The target is a MarR family transcriptional regulator from Tomitella.

Target sequence: MIEAEQAGVILGEMVEIGRAFRTAGRRSRERGLTGTKFSVLQQLRESDTRLTGLAERLELSAPVTSRAVQALECEKLAERNPDPDDARAVRISITEAGLAYLTARERAAVTAFTEHLGEWSPDEAARTIETLRTLRGKLTRAFDDLDTAALRAGDRAGARG

Our starting minibinder: SILERQFSINADELEEVAREMRKKGLEDREEFKKFKKVFEEFAIAYSKAKKTGSPEDTFEALRLFLRLMKMSDILWDEIADAD

The predicted pose of the binder on its target:
């Protein structure tokens, strides 16, 4: 059984890793898309969708989402097309240029990270990947349990009659 | 504890984004109003977690903290786009 102090250190390191990614994202503004626009573009690589779908999946407000999509269109990284299921509706999709942008940016990030991991053996990398996958799964479940507990507490309060 | 140190360090960053929003004249943005409300909720939850030490209170503070981090990323984008 893991000690509570060790669990706290693991969580602290995960919070710091998240902060490092957020800081890096802010610093890269001068060389590319801001974090919101990048997140929208990544979501569009996964699937075409309507503006409301983007806003929902990314947990963004409609105005923020609309501005991000407009900026991506101006740079020709995304485009609007008629929805094949409803001619009055519009779907937003990634362009060939948008996909190339994401691929190039990911390649640059991997190259830079690889240089810093130069001493790692393939076995160290594999163990790290499996550990990170395990931690992601446990953290996801822990937050799901918290959301469930908060929902039940709200239900109990609302159902006091 | 290590989580308390992380909350404190990251709280300074959250206050910096608020300062930058005011500097850029973006205080009326709905995103910023929501951010301030959640930040107040986090401060209360963090204070409670420090007093009780309970896992439930600590995880609630962590949940709100992570929400604030996501909201601050949105605000930083708004600041950057306001050039």
């Amino acid at each position: 059984m893991i000690e509570a102090e060790q669990a706290g250190v693991i969580l602290g390191e995960m919070v710091e890793i998240g902060r490092a990614f957020r800081t890096a994202g802010r610093r890269s503004r001068e060389r590319g898309l801001t974090g919101t626009k990048f997140s929208v573009l990544q979501q569009l690589r996964e699937s075409d969708t309507r503006l409301t779908g983007l806003a929902e999946r990314l947990e963004l407000s409609a105005p923020v989402t609309s501005r991000a999509v407009q900026a991506l269109e101006c740079e020709k990284l995304a485009e609007r097309n008629p929805d094949p299921d409803d001619a009055r509706a519009v779907r937003i999709s990634i362009t060939e240029a948008g996909l190339a942008y994401l691929t190039a940016r990911e390649r640059a990030a991997v190259t830079a990270f690889t240089e810093h991991l130069g001493e790692w053996s393939p076995d160290e990398a594999a163990r790290t990947i499996e550990t990170l996958r395990t931690l992601r799964g446990k953290l996801t479940r822990a937050f799901d349990d918290l959301d469930t507990a908060a929902l039940r507490a709200g239900d109990r309060a609302g159902a006091r009659g | 504890s290590i989580l308390e140190r992380q909350f404190s360090i990251n709280a300074d960053e959250l206050e910096e984004v608020a300062r930058e929003m005011r500097k850029k004249g973006l205080e009326d943005r709905e995103e910023f109003k929501k951010f301030k409300k959640v930040f107040e909720e986090f401060a209360i939850a963090y204070s409670k977690a420090k007093k009780t030490g309970s896992p439930e209170d600590t995880f609630e503070a962590l949940r709100l903290f992570l929400r604030l981090m996501k909201m601050s990323d949105i605000l930083w984008d708004e600041i950057a786009d306001a050039d």

The structures and binding effects we discuss may be plausible, but all are computed rather than measured.

## Trial 1

We begin with F to L at position 59, where the binder's third helix touches target L146. The predicted binding outlook is likely neutral. Leucine keeps that contact and reaches target L11, suggesting that the aromatic ring is dispensable. The starting design remains our baseline.

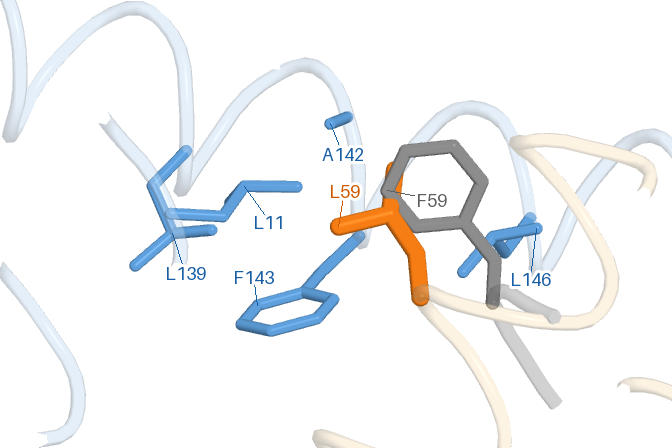
F to L at position 59, with the old side chain gray, the new one orange, and target L11, L139, A142, F143 and L146 blue. Here and below, any dashes link polar atoms that lie close in one sampled model; only those that persist from model to model count as bonds in the text.

## Trial 2

Next come F to M at position 65 and M to N at position 69, which rest against target V15 and R22, respectively. By prediction, this mutant should bind far more avidly than the baseline, so we keep both mutations.

Each new residue retains its partner. A small, neutral amide may suit the arginine's polar surroundings, and flexible methionine may fit the valine better, but we cannot separate their effects.

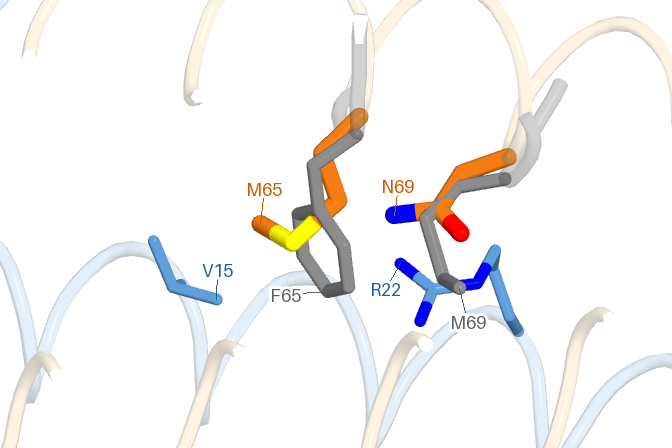
M to N at position 69 and F to M at position 65, with target V15 and R22.

## Trial 3

Now take L to F at position 62, which touches target F143, and N to V at position 69, beside target R22. The pair seems to diminish predicted affinity sharply. F62 trades F143 for target L11 and V15, while V69 stays against R22. The ring may be too bulky, or the polar amide may be missed.

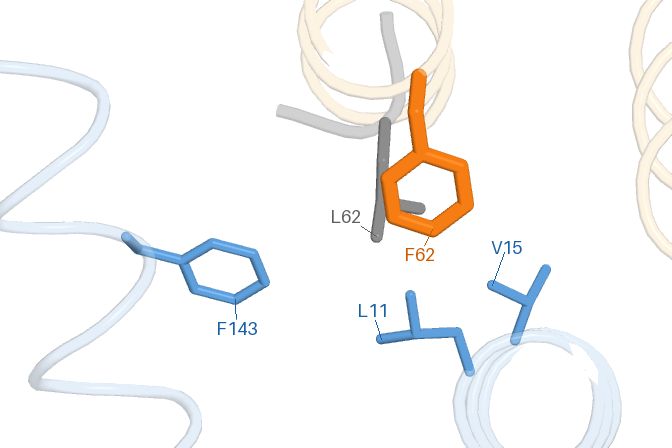
L to F at position 62, with target L11, V15 and F143.

## Trial 4

Here we have L to V at position 3 and E to V at position 78. The leucine lies against target L11 and G12, and the glutamate forms a salt bridge with target R67. The computed outlook is likely very negative. V3 still reaches target G8 and L11, but V78 has no lasting partner, making the lost bridge a plausible cause.

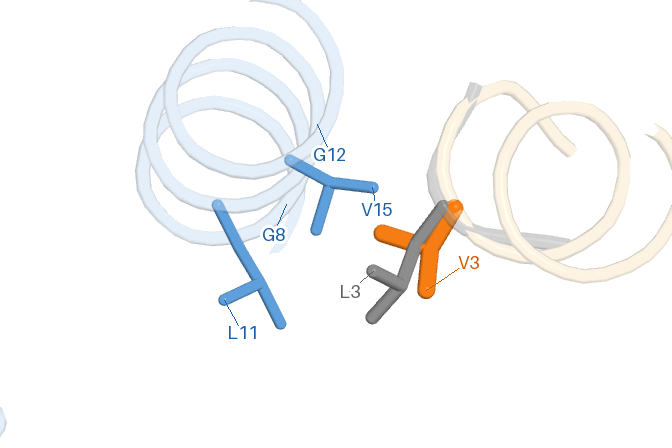
L to V at position 3, with target G8, L11, G12 and V15.

## Trial 5

Consider R to K at position 63 and D to I at position 81. R63 touches target F143 and pairs with D147, while D81 pairs with target K37. This mutant is expected to bind more avidly, and it becomes the baseline.

Lysine preserves both interactions, whereas isoleucine only grazes the target. The benefit may be indirect, since binder D73 gains a salt bridge to target R29.

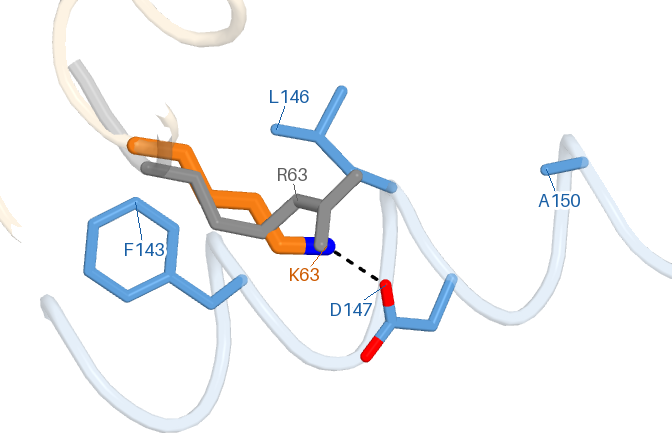
R to K at position 63, with target F143, L146, D147 and A150.

## Trial 6

We turn to D to Y at position 77 and A to Y at position 80. The aspartate pairs with target R29 and hydrogen-bonds to G35 and T36; the alanine just brushes target R29 and T34. These mutations seem to reduce modelled affinity greatly. Y77 meets target L33 and Y80 skims G32, probably a poor exchange for the aspartate's polar network.

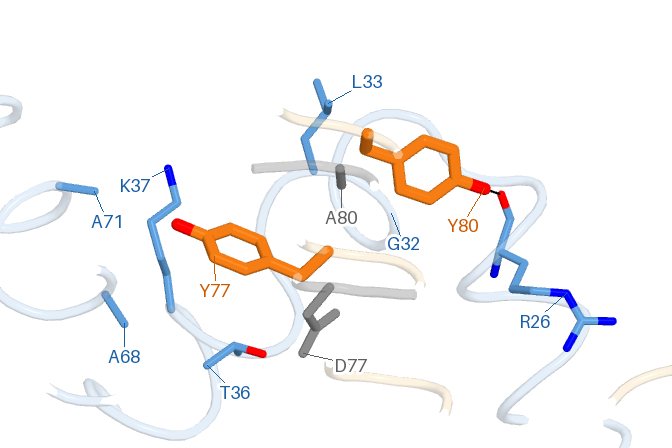
D to Y at position 77 and A to Y at position 80, with target residues including G32, L33 and T36.

## Trial 7

This trial combines Q to N at position 6 with N to Q at position 69. Q6 touches target V15 and E16 and hydrogen-bonds to its R19; N69 rests on target R22. The predicted outlook is likely negative.

N6 now bonds to the backbone of target G12, and Q69 bonds to R22. The shorter reach at position 6 may cost more than these new bonds repay.

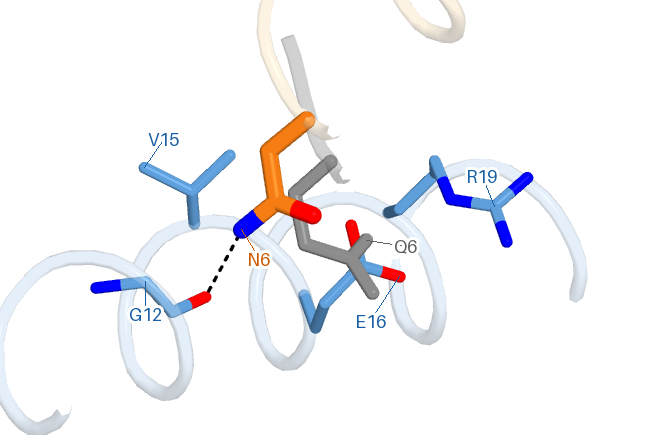
Q to N at position 6, with target G12, V15, E16 and R19.

## Trial 8

Next are R to E at position 29 and E to Y at position 78. Binder R29 sits against the like-charged target R67, while E78 pairs with that arginine and touches target V64. The mutant is predicted to bind far less avidly. E29 finds no stable partner, and Y78 only brushes target S61 and P63. Any relief from repulsion apparently fails to offset the lost contacts.

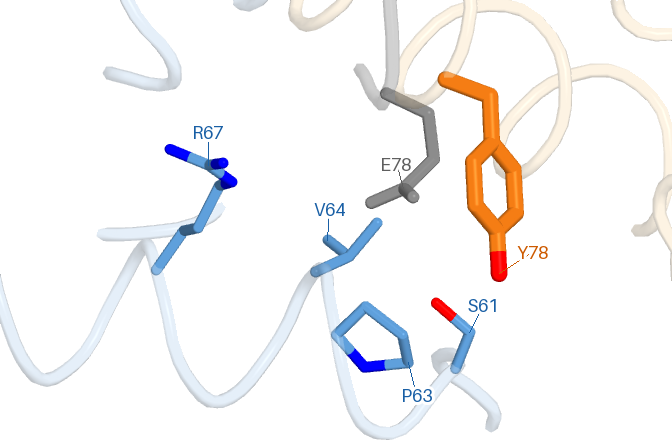
E to Y at position 78, with target S61, P63, V64 and R67.

## Trial 9

Let's look at L to V at position 66, against target F143, and D to N at position 77, which engages target R29 and T34 through T36. Together they seem to weaken predicted affinity severely.

Valine scarcely reaches F143. Asparagine keeps some hydrogen bonds, but both it and binder D73 lack salt bridges to target R29. This suggests that charge matters here, though the lost packing could also contribute.

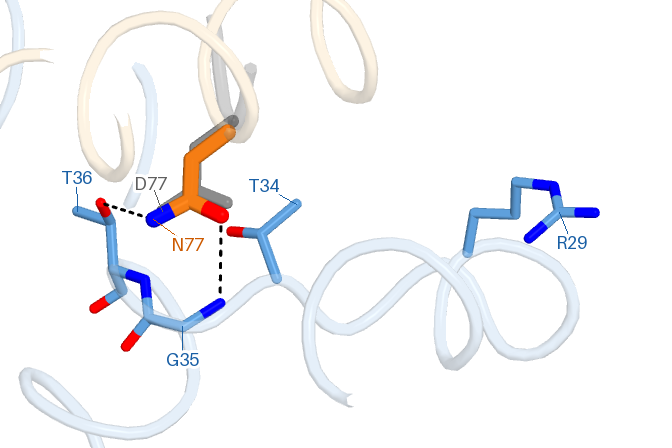
D to N at position 77, with target R29, T34, G35 and T36.

## Trial 10

Now we try E to Q at position 13 and L to W at position 66. The glutamate bridges to target R19 and R22, and the leucine touches target F143. The modelled outlook is likely negative. Neutral glutamine loses both bridges, and tryptophan makes no consistent contact, perhaps because it cannot fit where leucine does.

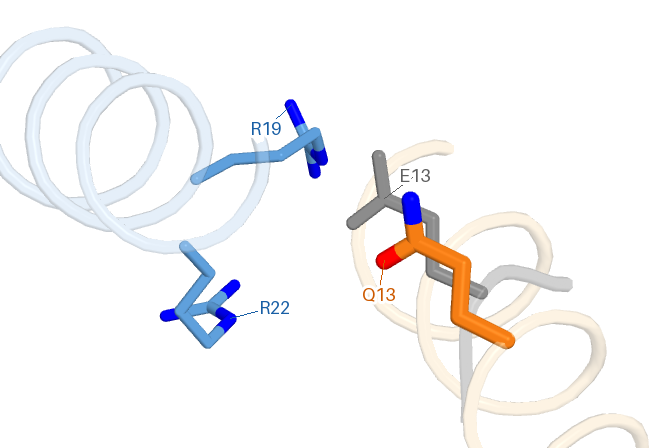
E to Q at position 13, with target R19 and R22.

## Trial 11

Take E to Y at position 31 with N to D at position 69. E31 hydrogen-bonds to target S61 and touches V64; N69 lies against target R22. By prediction, the mutant should bind much less avidly.

Yet Y31 contacts target L60, S61 and the E59 backbone, and D69 gains a salt bridge to R22. Binder N10 does lose its bond to that arginine, but the contacts don't readily explain so large a drop.

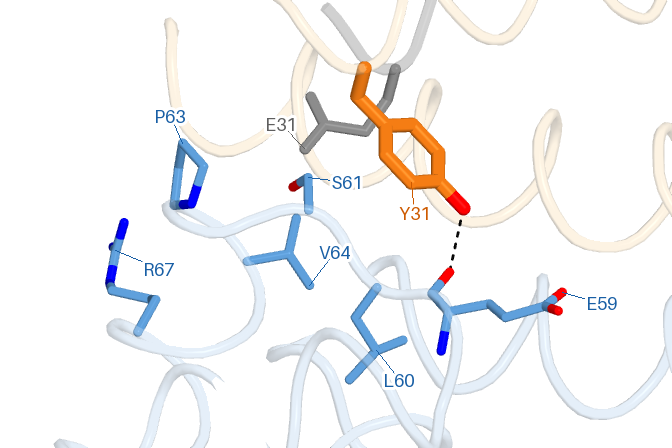
E to Y at position 31, with target residues including E59, L60, S61 and V64.

## Trial 12

Here the mutations are L to I at position 62 and E to L at position 78. L62 now only grazes target L11 and V15, while E78 engages target V64 and R67. The pair seems to cut computed affinity substantially. I62 settles against target L11 and F143, but L78 cannot form a salt bridge, again pointing to the glutamate's charge.

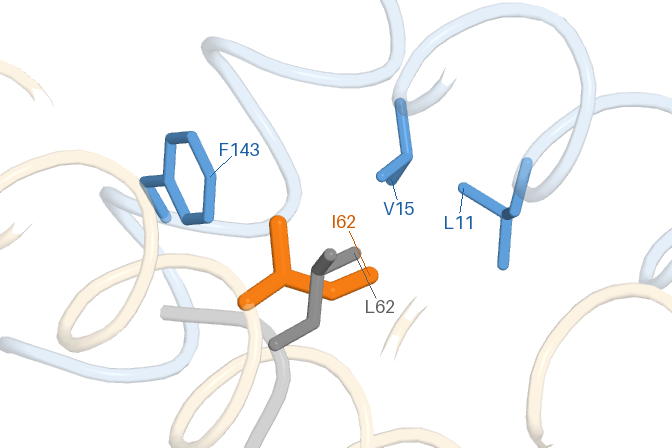
L to I at position 62, with target L11, V15 and F143.

## Trial 13

We come to W to L at position 76, where the ring lies against target R26 and R29. The predicted outlook is likely positive, and this becomes our baseline.

Leucine keeps only the R29 contact. Farther away, binder I2 gains packing against target G12 and V15, and binder R5 pairs with target E16. The smaller side chain may let the whole binder sit differently.

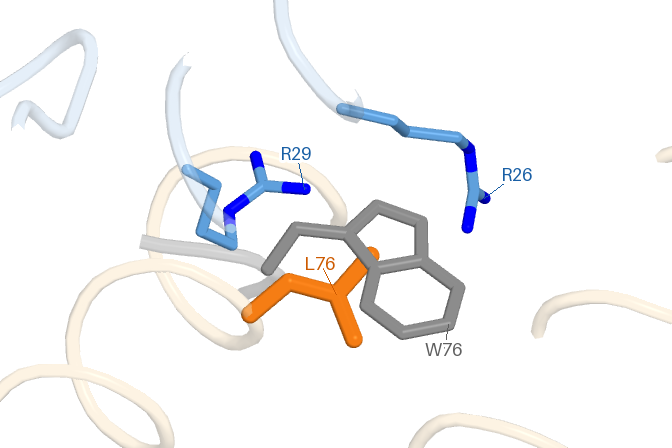
W to L at position 76, with target R26 and R29.

## Trial 14

Consider E to R at position 13 and E to W at position 56. E13 now bridges to target R22 and R26, while E56 skims target L146. This mutant is expected to bind far less avidly. W56 adds packing against target D145, L146 and A149, but R13 puts a positive charge beside R22. Replacing attraction with repulsion probably outweighs that packing.

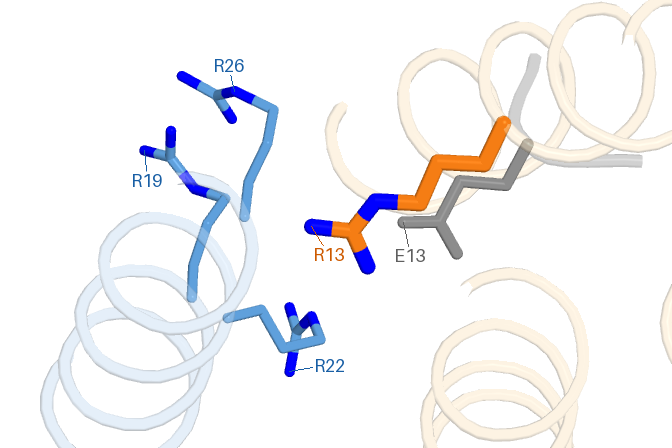
E to R at position 13, with target R19, R22 and R26.

## Trial 15

Next is R to K at position 19, a binder residue with no persistent target contact. The mutation seems to leave predicted affinity intact. Lysine also stays clear of the target and keeps the charge, which may be why little changes. We retain the arginine.

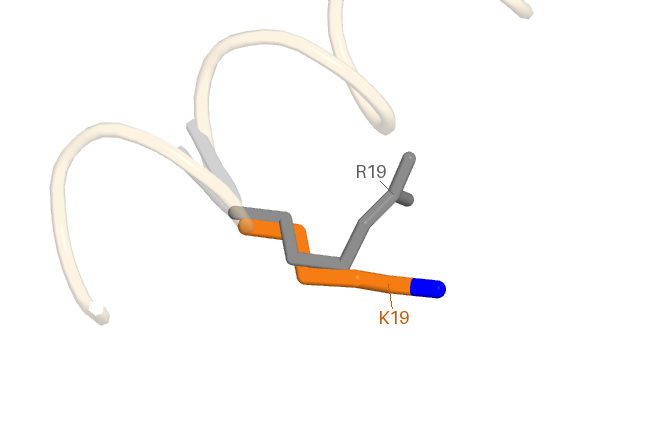
R to K at position 19, with no target residue near enough to show.

## Trial 16

Now take R to H at position 5 and A to S at position 80. The arginine pairs with target E16 near target R19, and the alanine touches target R29. The computed outlook is likely negative. Serine preserves its contact, but histidine disengages and binder I2 loses packing, suggesting a less favorable fit for the first helix.

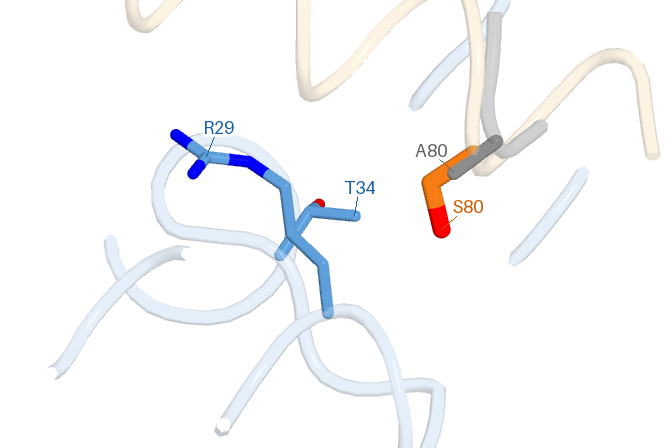
A to S at position 80, with target R29 and T34.

## Trial 17

We pair E to R at position 56 with F to L at position 59. E56 brushes target L146, while F59 contacts target L11, L139, A142, F143 and L146. The mutant is predicted to bind more avidly, and we keep both mutations.

R56 and binder E60 now rest against L146, although L59 makes only glancing contacts. Because leucine alone is neutral on the starting design, arginine may be helping, but the changed background leaves that uncertain.

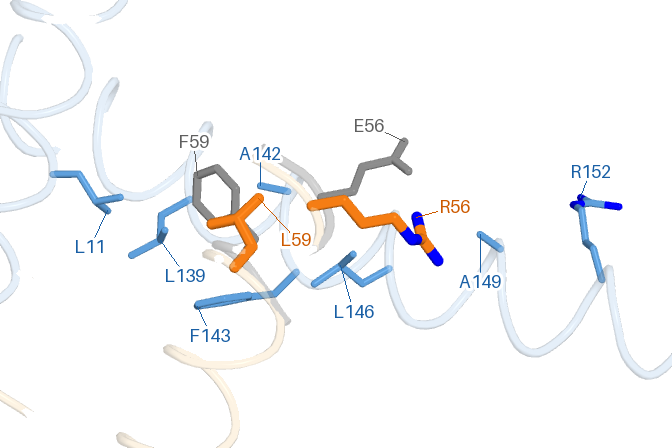
F to L at position 59 and E to R at position 56, with target residues including L11, A142, F143 and L146.

## What the target wants

That last design is our best, with predicted binding far better than at the start.

Final sequence: SILERQFSINADELEEVAREMRKKGLEDREEFKKFKKVFEEFAIAYSKAKKTGSPRDTLEALKLMLRLNKMSDILLDEIAIAD

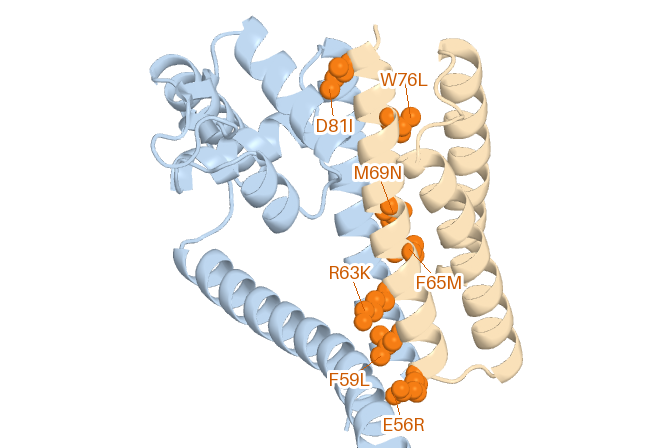
The final complex, with the target pale blue, the binder pale orange, and side chains that differ from the start as orange spheres.

The predictions favor acidic binder residues facing the target's arginines: E13 for R22 and R26, D73 and D77 for R29, and E78 for R67. D77 also hydrogen-bonds to the target backbone. Every trial removing the charge at 13, 77 or 78 fares worse, though always alongside another mutation. Extra acid is no guarantee: the best design keeps neutral N69 beside target R22.

For packing, they favor medium-sized nonpolar side chains, with binder I2, L62, M65 and L66 covering target L11, V15 and F143, and binder I74 against target L60 and V64. Positive R5 and K63 meet target E16 and D147, while position 6 keeps the reach of glutamine.

Finally, the predictions caution against added bulk. Every trial introducing an aromatic ring loses ground, and the only improvement isolated to one mutation comes from shrinking W to L at position 76.